# Reworking a minibinder against a Pedobacter glyoxalase-domain protein

The surface covered by this binder consisted of a helix and its neighbouring strands and loops, with hydrophobic side chains in the middle and charged ones around the rim. It belonged to a glyoxalase/fosfomycin resistance/dioxygenase domain-containing protein from Pedobacter. All structures and effects on binding described here were computed, not measured.

Target sequence: MSNVIRYASVYIQNETESISFYTQYLKFTFCENVKLGVDEEWWILRKDERAETGIILIKLSTKALSKSTLILHTHDCILAYCRLREAGATELSTPLYSSLGLSFSFYDPNGNKIMLLEERKYNDLEI

Starting minibinder, 80 residues: GPEEVRVLIKELKEYKEEYKEDPSEDGENLMRLVYESGRQKIKELLNKTKSPKIKKELLELREELRDVMREVLEVIIEKQ

This is the structural model for those sequences.
Amino acid sequence: MSNVIRYASVYIQNETESISFYTQYLKFTFCENVKLGVDEEWWILRKDERAETGIILIKLSTKALSKSTLILHTHDCILAYCRLREAGATELSTPLYSSLGLSFSFYDPNGNKIMLLEERKYNDLEI
Amino acid sequence: GPEEVRVLIKELKEYKEEYKEDPSEDGENLMRLVYESGRQKIKELLNKTKSPKIKKELLELREELRDVMREVLEVIIEKQ
Repeated sequence: MSNVIRYASVYIQNETESISFYTQYLKFTFCENVKLGVDEEWWILRKDERAETGIILIKLSTKALSKSTLILHTHDCILAYCRLREAGATELSTPLYSSLGLSFSFYDPNGNKIMLLEERKYNDLEI
Repeated sequence: GPEEVRVLIKELKEYKEEYKEDPSEDGENLMRLVYESGRQKIKELLNKTKSPKIKKELLELREELRDVMREVLEVIIEKQ
């Protein structure tokens, strides 16, 4: 048996606002709401209903929560930047190269950092 | 082939220099459209070719196109 990443998760404070952010700016689809006892509730987002990975937005009823960084793949980092800027997203970092590739970041309504990463063609993979 | 991409990269560099001298919304939109065309052309060419040499050339051109467009974004932000 091998383990794989099934979901990444972030903490949220307002489900309506957070679902709107992830569906409108990041094009996720809301799939399911799950209540886990009295103090924890999940909203499950995937790119479509059959996608095998996704994001879980976690609401805890009682406490301020740590902030997370979520790193998402994009096929075109610059186009994503331009489209988010056009859509009114603010506080976008300037796209910059690192050893991983080209990326920029911005924040969800809960203070979680979202990084969009277009990985460098690491070598000539088709050589 | 790859020369089509080189033409688009050259055009993007020329439009960047023109934008520095005369910033406009039309110039910004034009540069974005040229970039998008270059990325789409590279994608199409990568899907069609079987040549490792041509694939390598296209991937290098993709990196160059991204580098040029990142410079374009810097200029656009500075002229705001």

The binder faced the target with its second and third helices. On the second, Tyr35 hydrogen-bonded to target Asp76, Glu36 rested against Leu79, and Arg39 formed salt bridges with Asp76 and Glu118. On the third, Arg66 paired with target Glu118 and Asp67 hydrogen-bonded to Tyr97, while binder Met69, Arg70 and Leu73 together covered target Ile78, Tyr81, Pro95 and Tyr97.

Each step applied replacements chosen by a script to the working design, meaning the best design so far, and was judged against it.

## 1. Glu36 to Pro and Arg66 to His

In the prediction, changing Glu36 to Pro and Arg66 to His seemed to diminish affinity. The variant could not be placed reliably on the target, so its contacts were unknown. Proline can disturb a helix, and the short, mostly uncharged histidine would struggle to keep arginine's salt bridge with target Glu118. Either could have been responsible, and both were discarded.

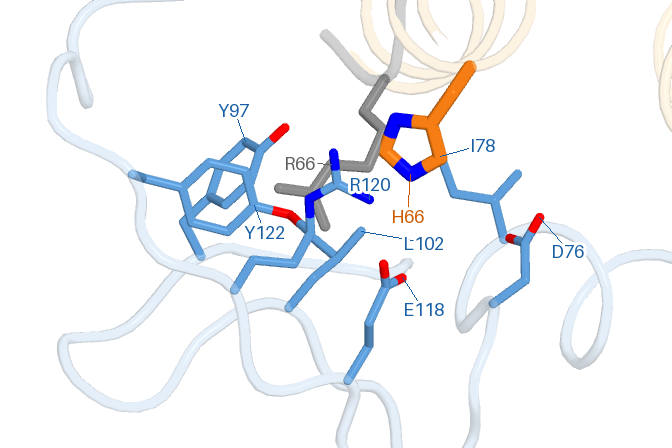
Arg66 to His, with the old side chain in gray, the new one in orange, and target residues including Asp76, Ile78 and Glu118 in blue. Dashes in these pictures mark polar contacts in a single prediction; the text follows the consensus of the predictions, so the two can differ.

## 2. Lys55 to Ser and Arg66 to His

In a word, the forecast for Lys55 to Ser with Arg66 to His was worse. Again no dependable pose emerged, and the starting design stayed. Lys55, on the binder's third helix, had made no lasting contact with the target. Losing Arg66, common to both steps, was therefore the likelier cause, although that replacement was never tested alone.

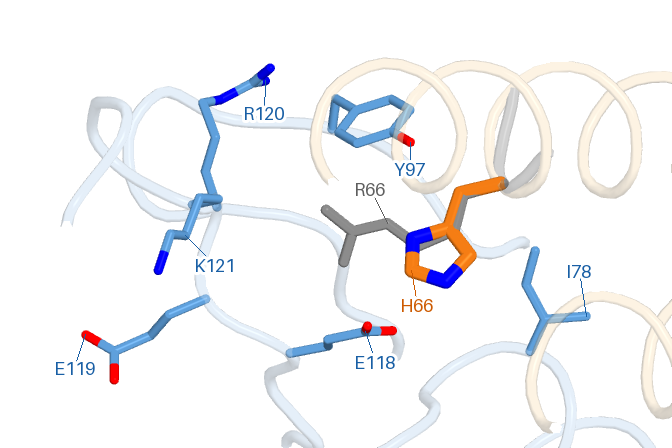
Arg66 to His, laid onto the earlier design's pose, near target Ile78, Tyr97, Glu118 and Arg120.

## 3. Arg39 to His

The Arg39 to His variant had predicted binding on par with that of the working design. Arginine's salt bridges and its hydrogen bond to the backbone of target His75 gave way to a histidine lying against Leu79. The binder shifted, and its Tyr35 left target Asp76 for Leu79 and Cys82. The new packing may have offset the lost polar contacts, but Arg39 was retained.

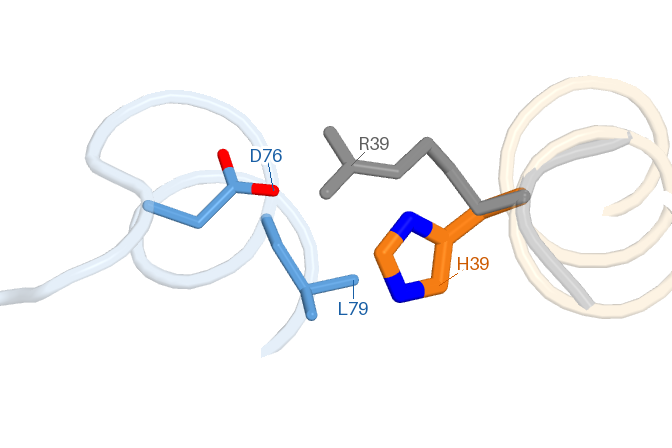
Arg39 to His beside target Asp76 and Leu79, with the old binder laid onto the new pose.

## 4. Tyr15 to Lys and Arg32 to Val

Changing Tyr15 to Lys and Arg32 to Val improved predicted affinity for the target. On the second helix, Arg32 had only grazed target Cys82, whereas valine settled against it. Binder Glu36 gained a salt bridge with target Arg83, while Asp67 stopped packing against Tyr97. Removing a positive charge near the target's arginines plausibly helped. Position 15, on the first helix, had no persistent contact before or after, but its share could not be separated. Both replacements were carried forward.

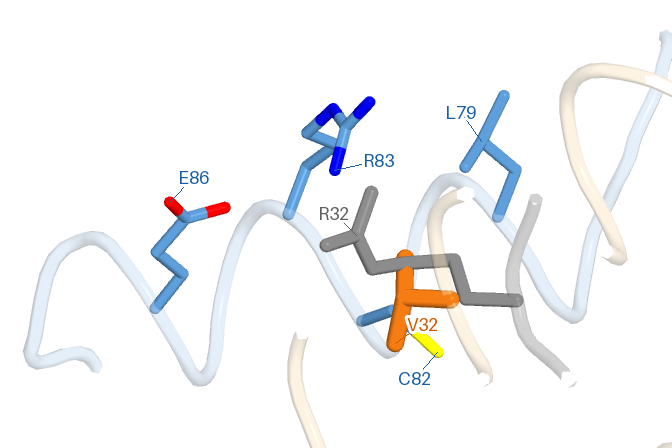
Arg32 to Val with target Leu79, Cys82, Arg83 and Glu86.

## 5. Glu63 to Gln and Leu73 to Ile

Glu63 to Gln and Leu73 to Ile, both on the third helix, seemed to leave modelled affinity intact. Position 63 merely brushed target Tyr97 in either form. Isoleucine kept leucine's contacts with target Tyr81 and Pro95 but lost Ile78. Binder Arg66 picked up Ile78 and a salt bridge to Asp76, while Arg39 lost its hydrogen bond to target His75. These exchanges apparently balanced, and neither replacement was kept.

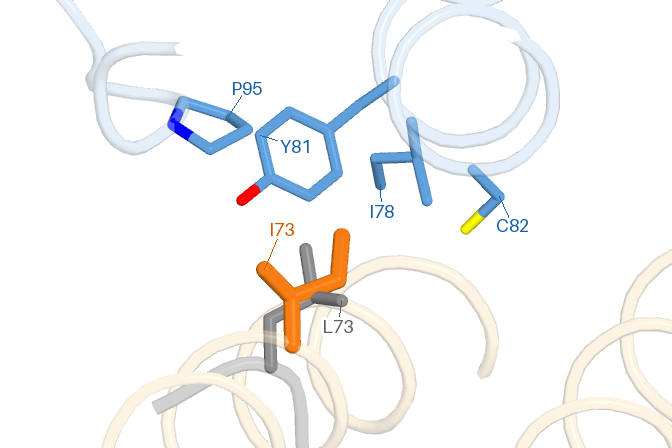
Leu73 to Ile with target Ile78, Tyr81, Cys82 and Pro95.

## 6. Leu73 to Phe

The word for the computed effect of Leu73 to Phe was neutral. Leucine had sat among target Ile78, Tyr81 and Pro95, but phenylalanine found no stable partner, and the binder adopted a different pose. The ring may have been too bulky for that spot, though the contacts did not explain why the outcome held level. Leu73 stayed.

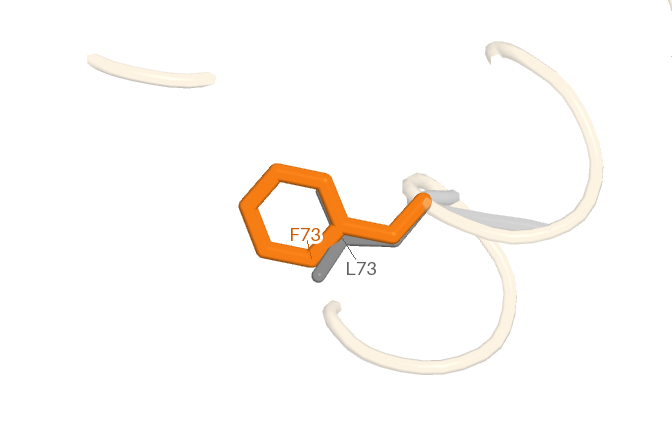
Leu73 to Phe, with the old binder laid onto the new pose and no target residue close enough to draw.

## 7. Arg39 to Met and Met69 to Phe

For the variant combining Arg39 to Met and Met69 to Phe, expected binding was weaker than that of the working design. No trustworthy pose was obtained. Methionine could not reproduce arginine's salt bridge to target Asp76, and a rigid ring at position 69 might have crowded target Ile78, where flexible methionine had fitted. The two effects could not be told apart, and the pair was dropped.

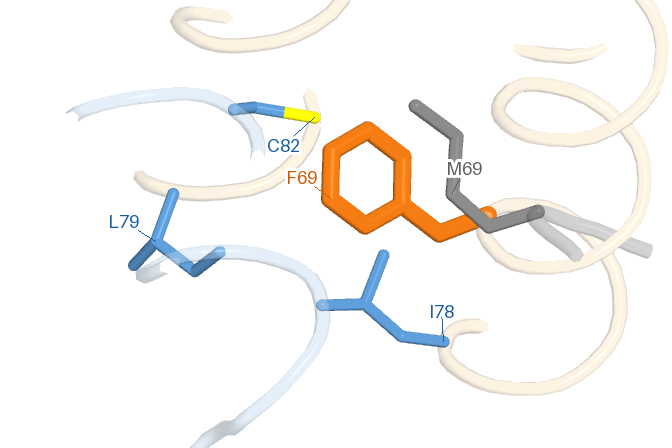
Met69 to Phe with target Ile78, Leu79 and Cys82.

## 8. Glu28 to Tyr and Ile76 to Val

Changing Glu28 to Tyr and Ile76 to Val left predicted affinity about where it was. On the second helix, Glu28 had formed a salt bridge with target Arg85. Tyrosine leaned on that arginine instead, and binder Glu25 took over the charge pairing, which may have compensated. Binder position 76, on the third helix, scarcely reached Arg85 with either side chain. Neither replacement was adopted.

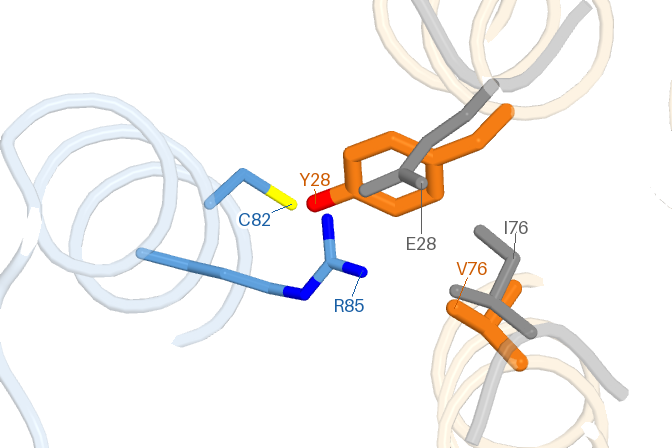
Glu28 to Tyr and Ile76 to Val with target Cys82 and Arg85.

## 9. Lys55 to His and Ile77 to Phe

Lys55 to His with Ile77 to Phe appeared to lower computed affinity. On the third helix, Lys55 had lightly touched target Glu126, and Ile77 had skimmed Tyr81 and Thr94. Neither new residue held a contact. The pose shifted, costing binder Tyr35 its packing against target Asp76 and binder Arg39 its hydrogen bond to His75. Changes at the edge had apparently unsettled the centre, and both were discarded.

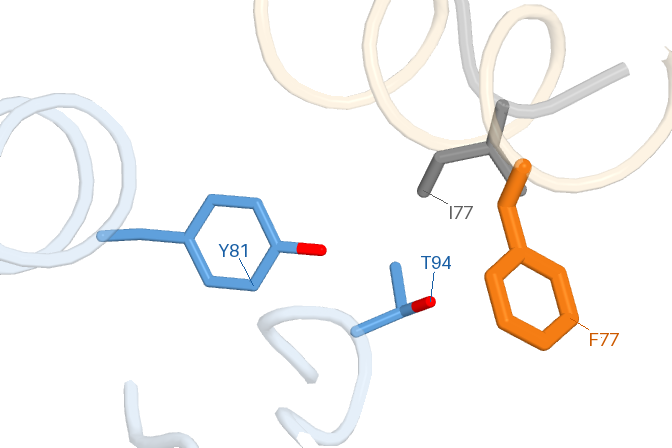
Ile77 to Phe with target Tyr81 and Thr94.

## 10. Glu36 to Met

Summed up in a word, the prediction for Glu36 to Met was worse. Glutamate had both lain against target Leu79 and paired with Arg83, whereas the variant had no reliable pose. Methionine could offer a hydrophobic surface but no charge, which suggested that the salt bridge was useful in this arrangement. Glu36 was retained.

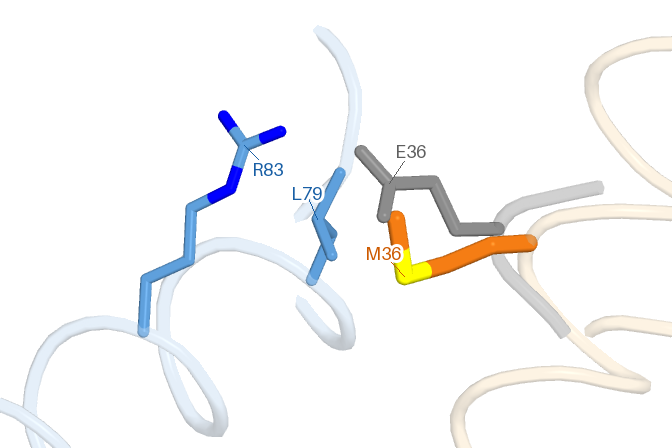
Glu36 to Met with target Leu79 and Arg83.

## 11. Glu36 to Pro

With Glu36 to Pro alone, modelled binding roughly matched that of the working design. The salt bridge disappeared, but the binder shifted and proline nestled against target Leu79, Cys82, Arg83 and Glu86. Binder Asn29 and Val32 reached target Arg85, while Tyr35 and Arg39 stopped packing against target Asp76. Close packing could apparently substitute for the charge, which also pointed toward Arg66 to His as the trouble in step 1. The working design was unchanged.

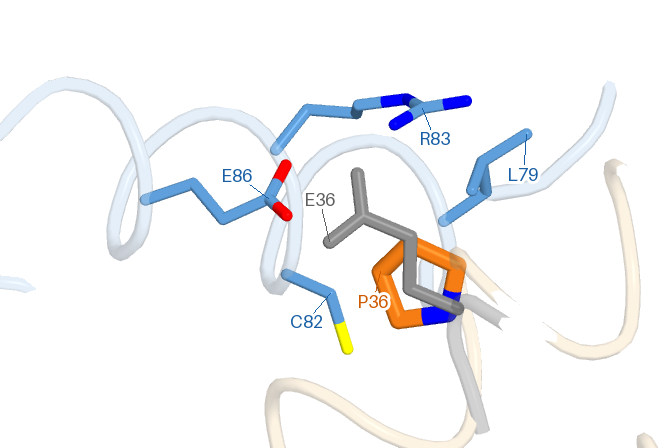
Glu36 to Pro with target Leu79, Cys82, Arg83 and Glu86, the old binder laid onto the new pose.

## 12. Arg70 to Met

Arg70 to Met raised predicted affinity for the target. In the working design, this third-helix arginine had lain across target Ile78 and Tyr97. Methionine kept both and added Pro95 and Leu102. These residues formed a largely nonpolar patch, which a flexible, uncharged side chain could probably fill without the cost of stripping water from a charge. Met70 was carried forward.

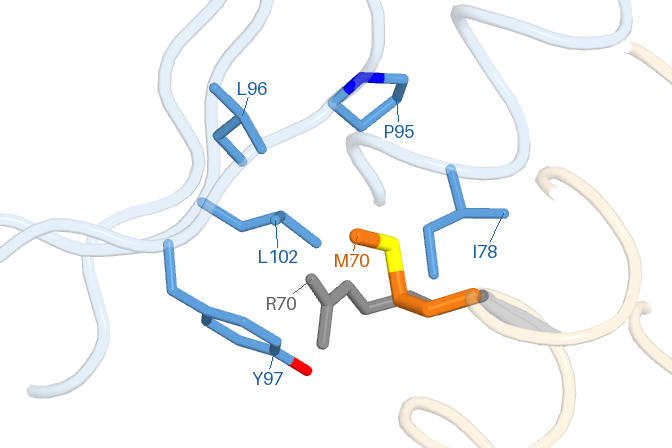
Arg70 to Met with target Ile78, Pro95, Tyr97 and Leu102.

## 13. Met70 to His

Met70 to His seemed to reduce modelled affinity. Histidine stayed against target Pro95 and Tyr97 and hydrogen-bonded to the Pro95 backbone, but it lost Ile78 and Leu102. Binder Arg66 also came close to the like charge of target Arg120. The hydrogen bond apparently did not repay the lost hydrophobic cover, and Met70 stayed.

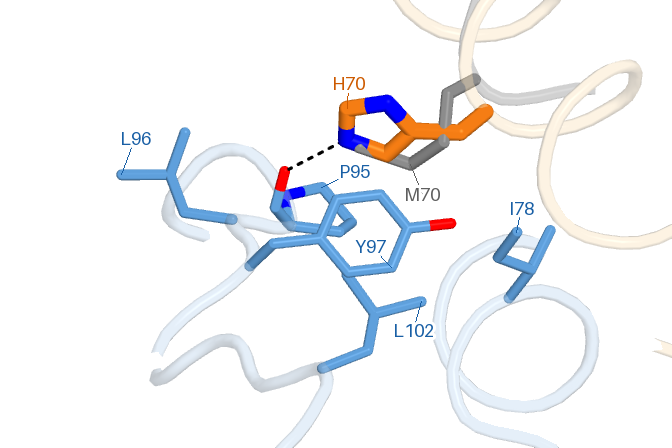
Met70 to His with target Ile78, Pro95, Tyr97 and Leu102.

## 14. Arg62 to Gly

For Arg62 to Gly, the predicted effect was, in a word, neutral. This third-helix arginine had formed a salt bridge with Asp124 in a target loop, and glycine made no lasting contact. Exposed salt bridges often add little because water competes for both partners, which may have been the case here. The replacement was not kept.

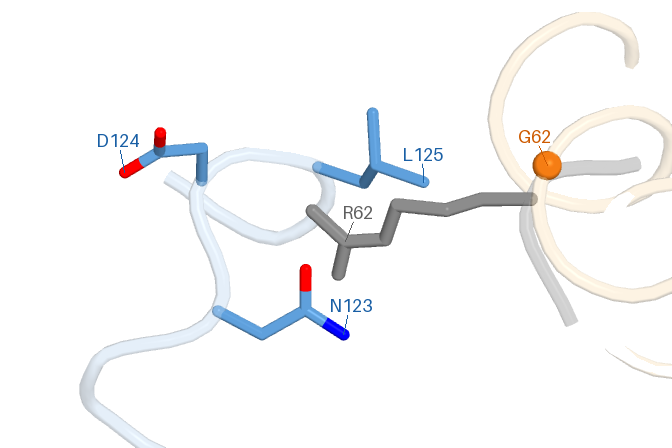
Arg62 to Gly with target Asn123, Asp124 and Leu125.

## 15. Glu36 to Arg and Met69 to Leu

The variant carrying Glu36 to Arg and Met69 to Leu was predicted to bind far more weakly than the working design. It could not be positioned with any certainty. Reversing the charge at position 36 would turn attraction to target Arg83 into repulsion, a plausible cause, but branched leucine might also have fitted target Ile78 less well than methionine. Both were rejected.

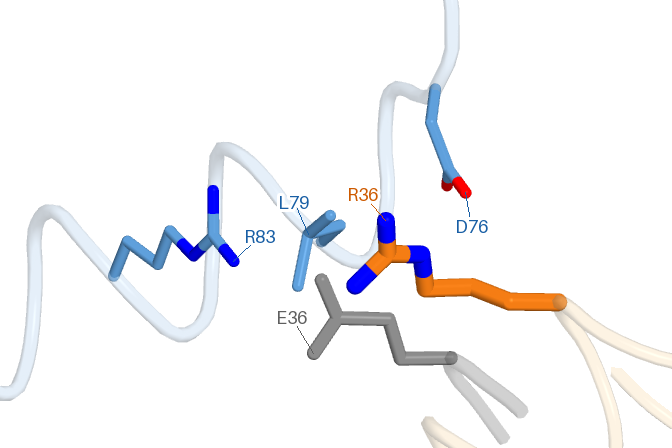
Glu36 to Arg with target Asp76, Leu79 and Arg83.

## 16. Val32 to Thr

Val32 to Thr improved computed affinity for the target. Threonine sat against target Cys82 just as valine had, and binder Asp67 lost its hydrogen bond to Tyr97, so the contacts did not explain the gain. A side chain of similar shape bearing a hydroxyl may have suited the polar rim better. Thr32 entered the working design.

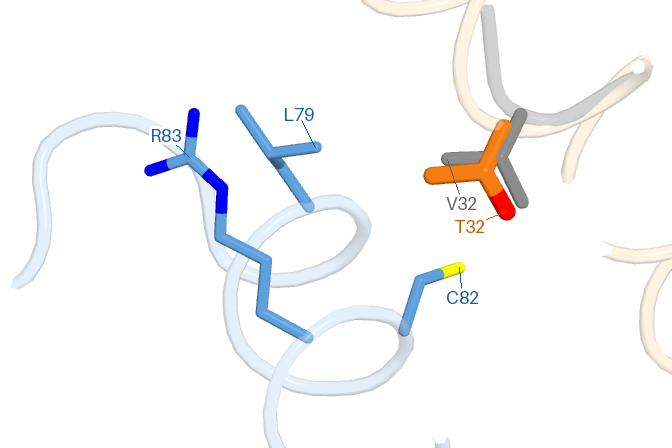
Val32 to Thr with target Leu79, Cys82 and Arg83.

## 17. Arg39 to Lys and Arg62 to Tyr

Arg39 to Lys with Arg62 to Tyr seemed to enhance predicted affinity. Lysine preserved the salt bridge to target Asp76, packed against that residue, and also paired with Asp124, previously the partner of binder Arg62. Tyrosine lay against target Leu125, and binder Arg66 gained a salt bridge to Asp76. The pair may have worked by adding hydrophobic contact while keeping the acidic residues partnered, though neither could be credited alone. Both were kept.

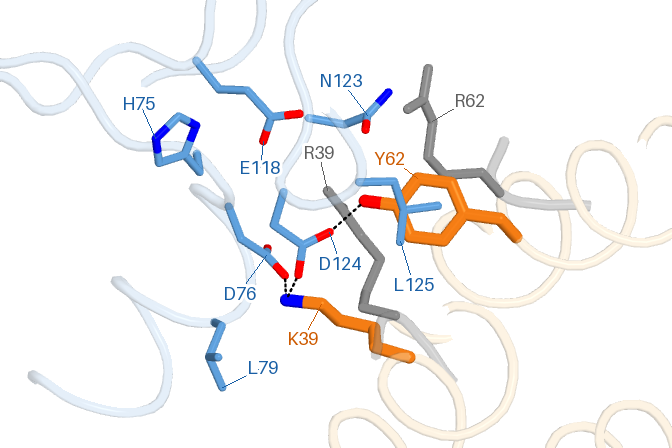
Arg39 to Lys and Arg62 to Tyr with target residues including Asp76, Glu118, Asp124 and Leu125.

## The resulting design and what the target wanted

The best design overall carried Tyr15 to Lys, Arg32 to Thr, Arg39 to Lys, Arg62 to Tyr and Arg70 to Met. Its predicted binding was far better than that of the starting design, and its interface was modelled with confidence.

Final sequence: GPEEVRVLIKELKEKKEEYKEDPSEDGENLMTLVYESGKQKIKELLNKTKSPKIKKELLELYEELRDVMMEVLEVIIEKQ

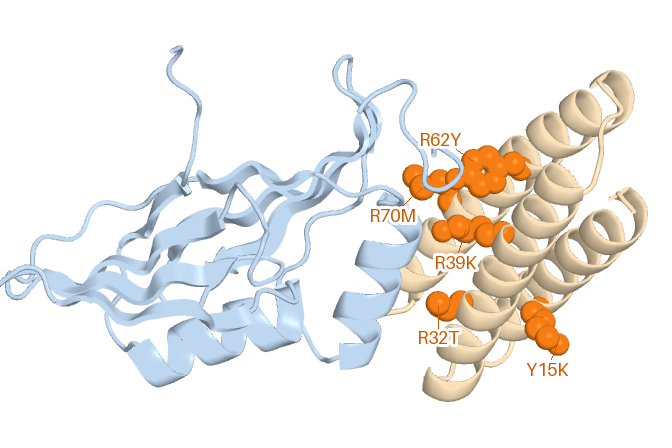
The final complex, with the target in pale blue, the binder in pale orange, and side chains that differ from the start as orange spheres.

The predictions favored a nonpolar centre, with binder Met69 and Met70 over target Ile78, Met70 also reaching Leu102, and binder Leu73 and Ile77 against target Tyr81. Position 70 gave the clearest evidence, since methionine outperformed both arginine and histidine. Binder Tyr35, never varied, linked target Ile78 and Leu79 to Asp76.

Around that centre, they favored complementary charges. Binder Lys39 and Arg66 served the target's acidic Asp76, Glu118 and Asp124, while binder Glu36 and the more replaceable Glu28 met Arg83 and Arg85. A small residue at position 32, preferably threonine, suited target Cys82, and Tyr62 against target Leu125 was favored in company with Lys39.

The changes to avoid, by these predictions, were methionine at binder position 36 and histidine at 70. Arginine at 36, histidine at 66, methionine at 39, leucine or phenylalanine at 69 and phenylalanine at 77 were also suspect, though tested only in pairs. Replacements that moved the binder into another pose at best broke even, and every predicted gain came with the pose preserved.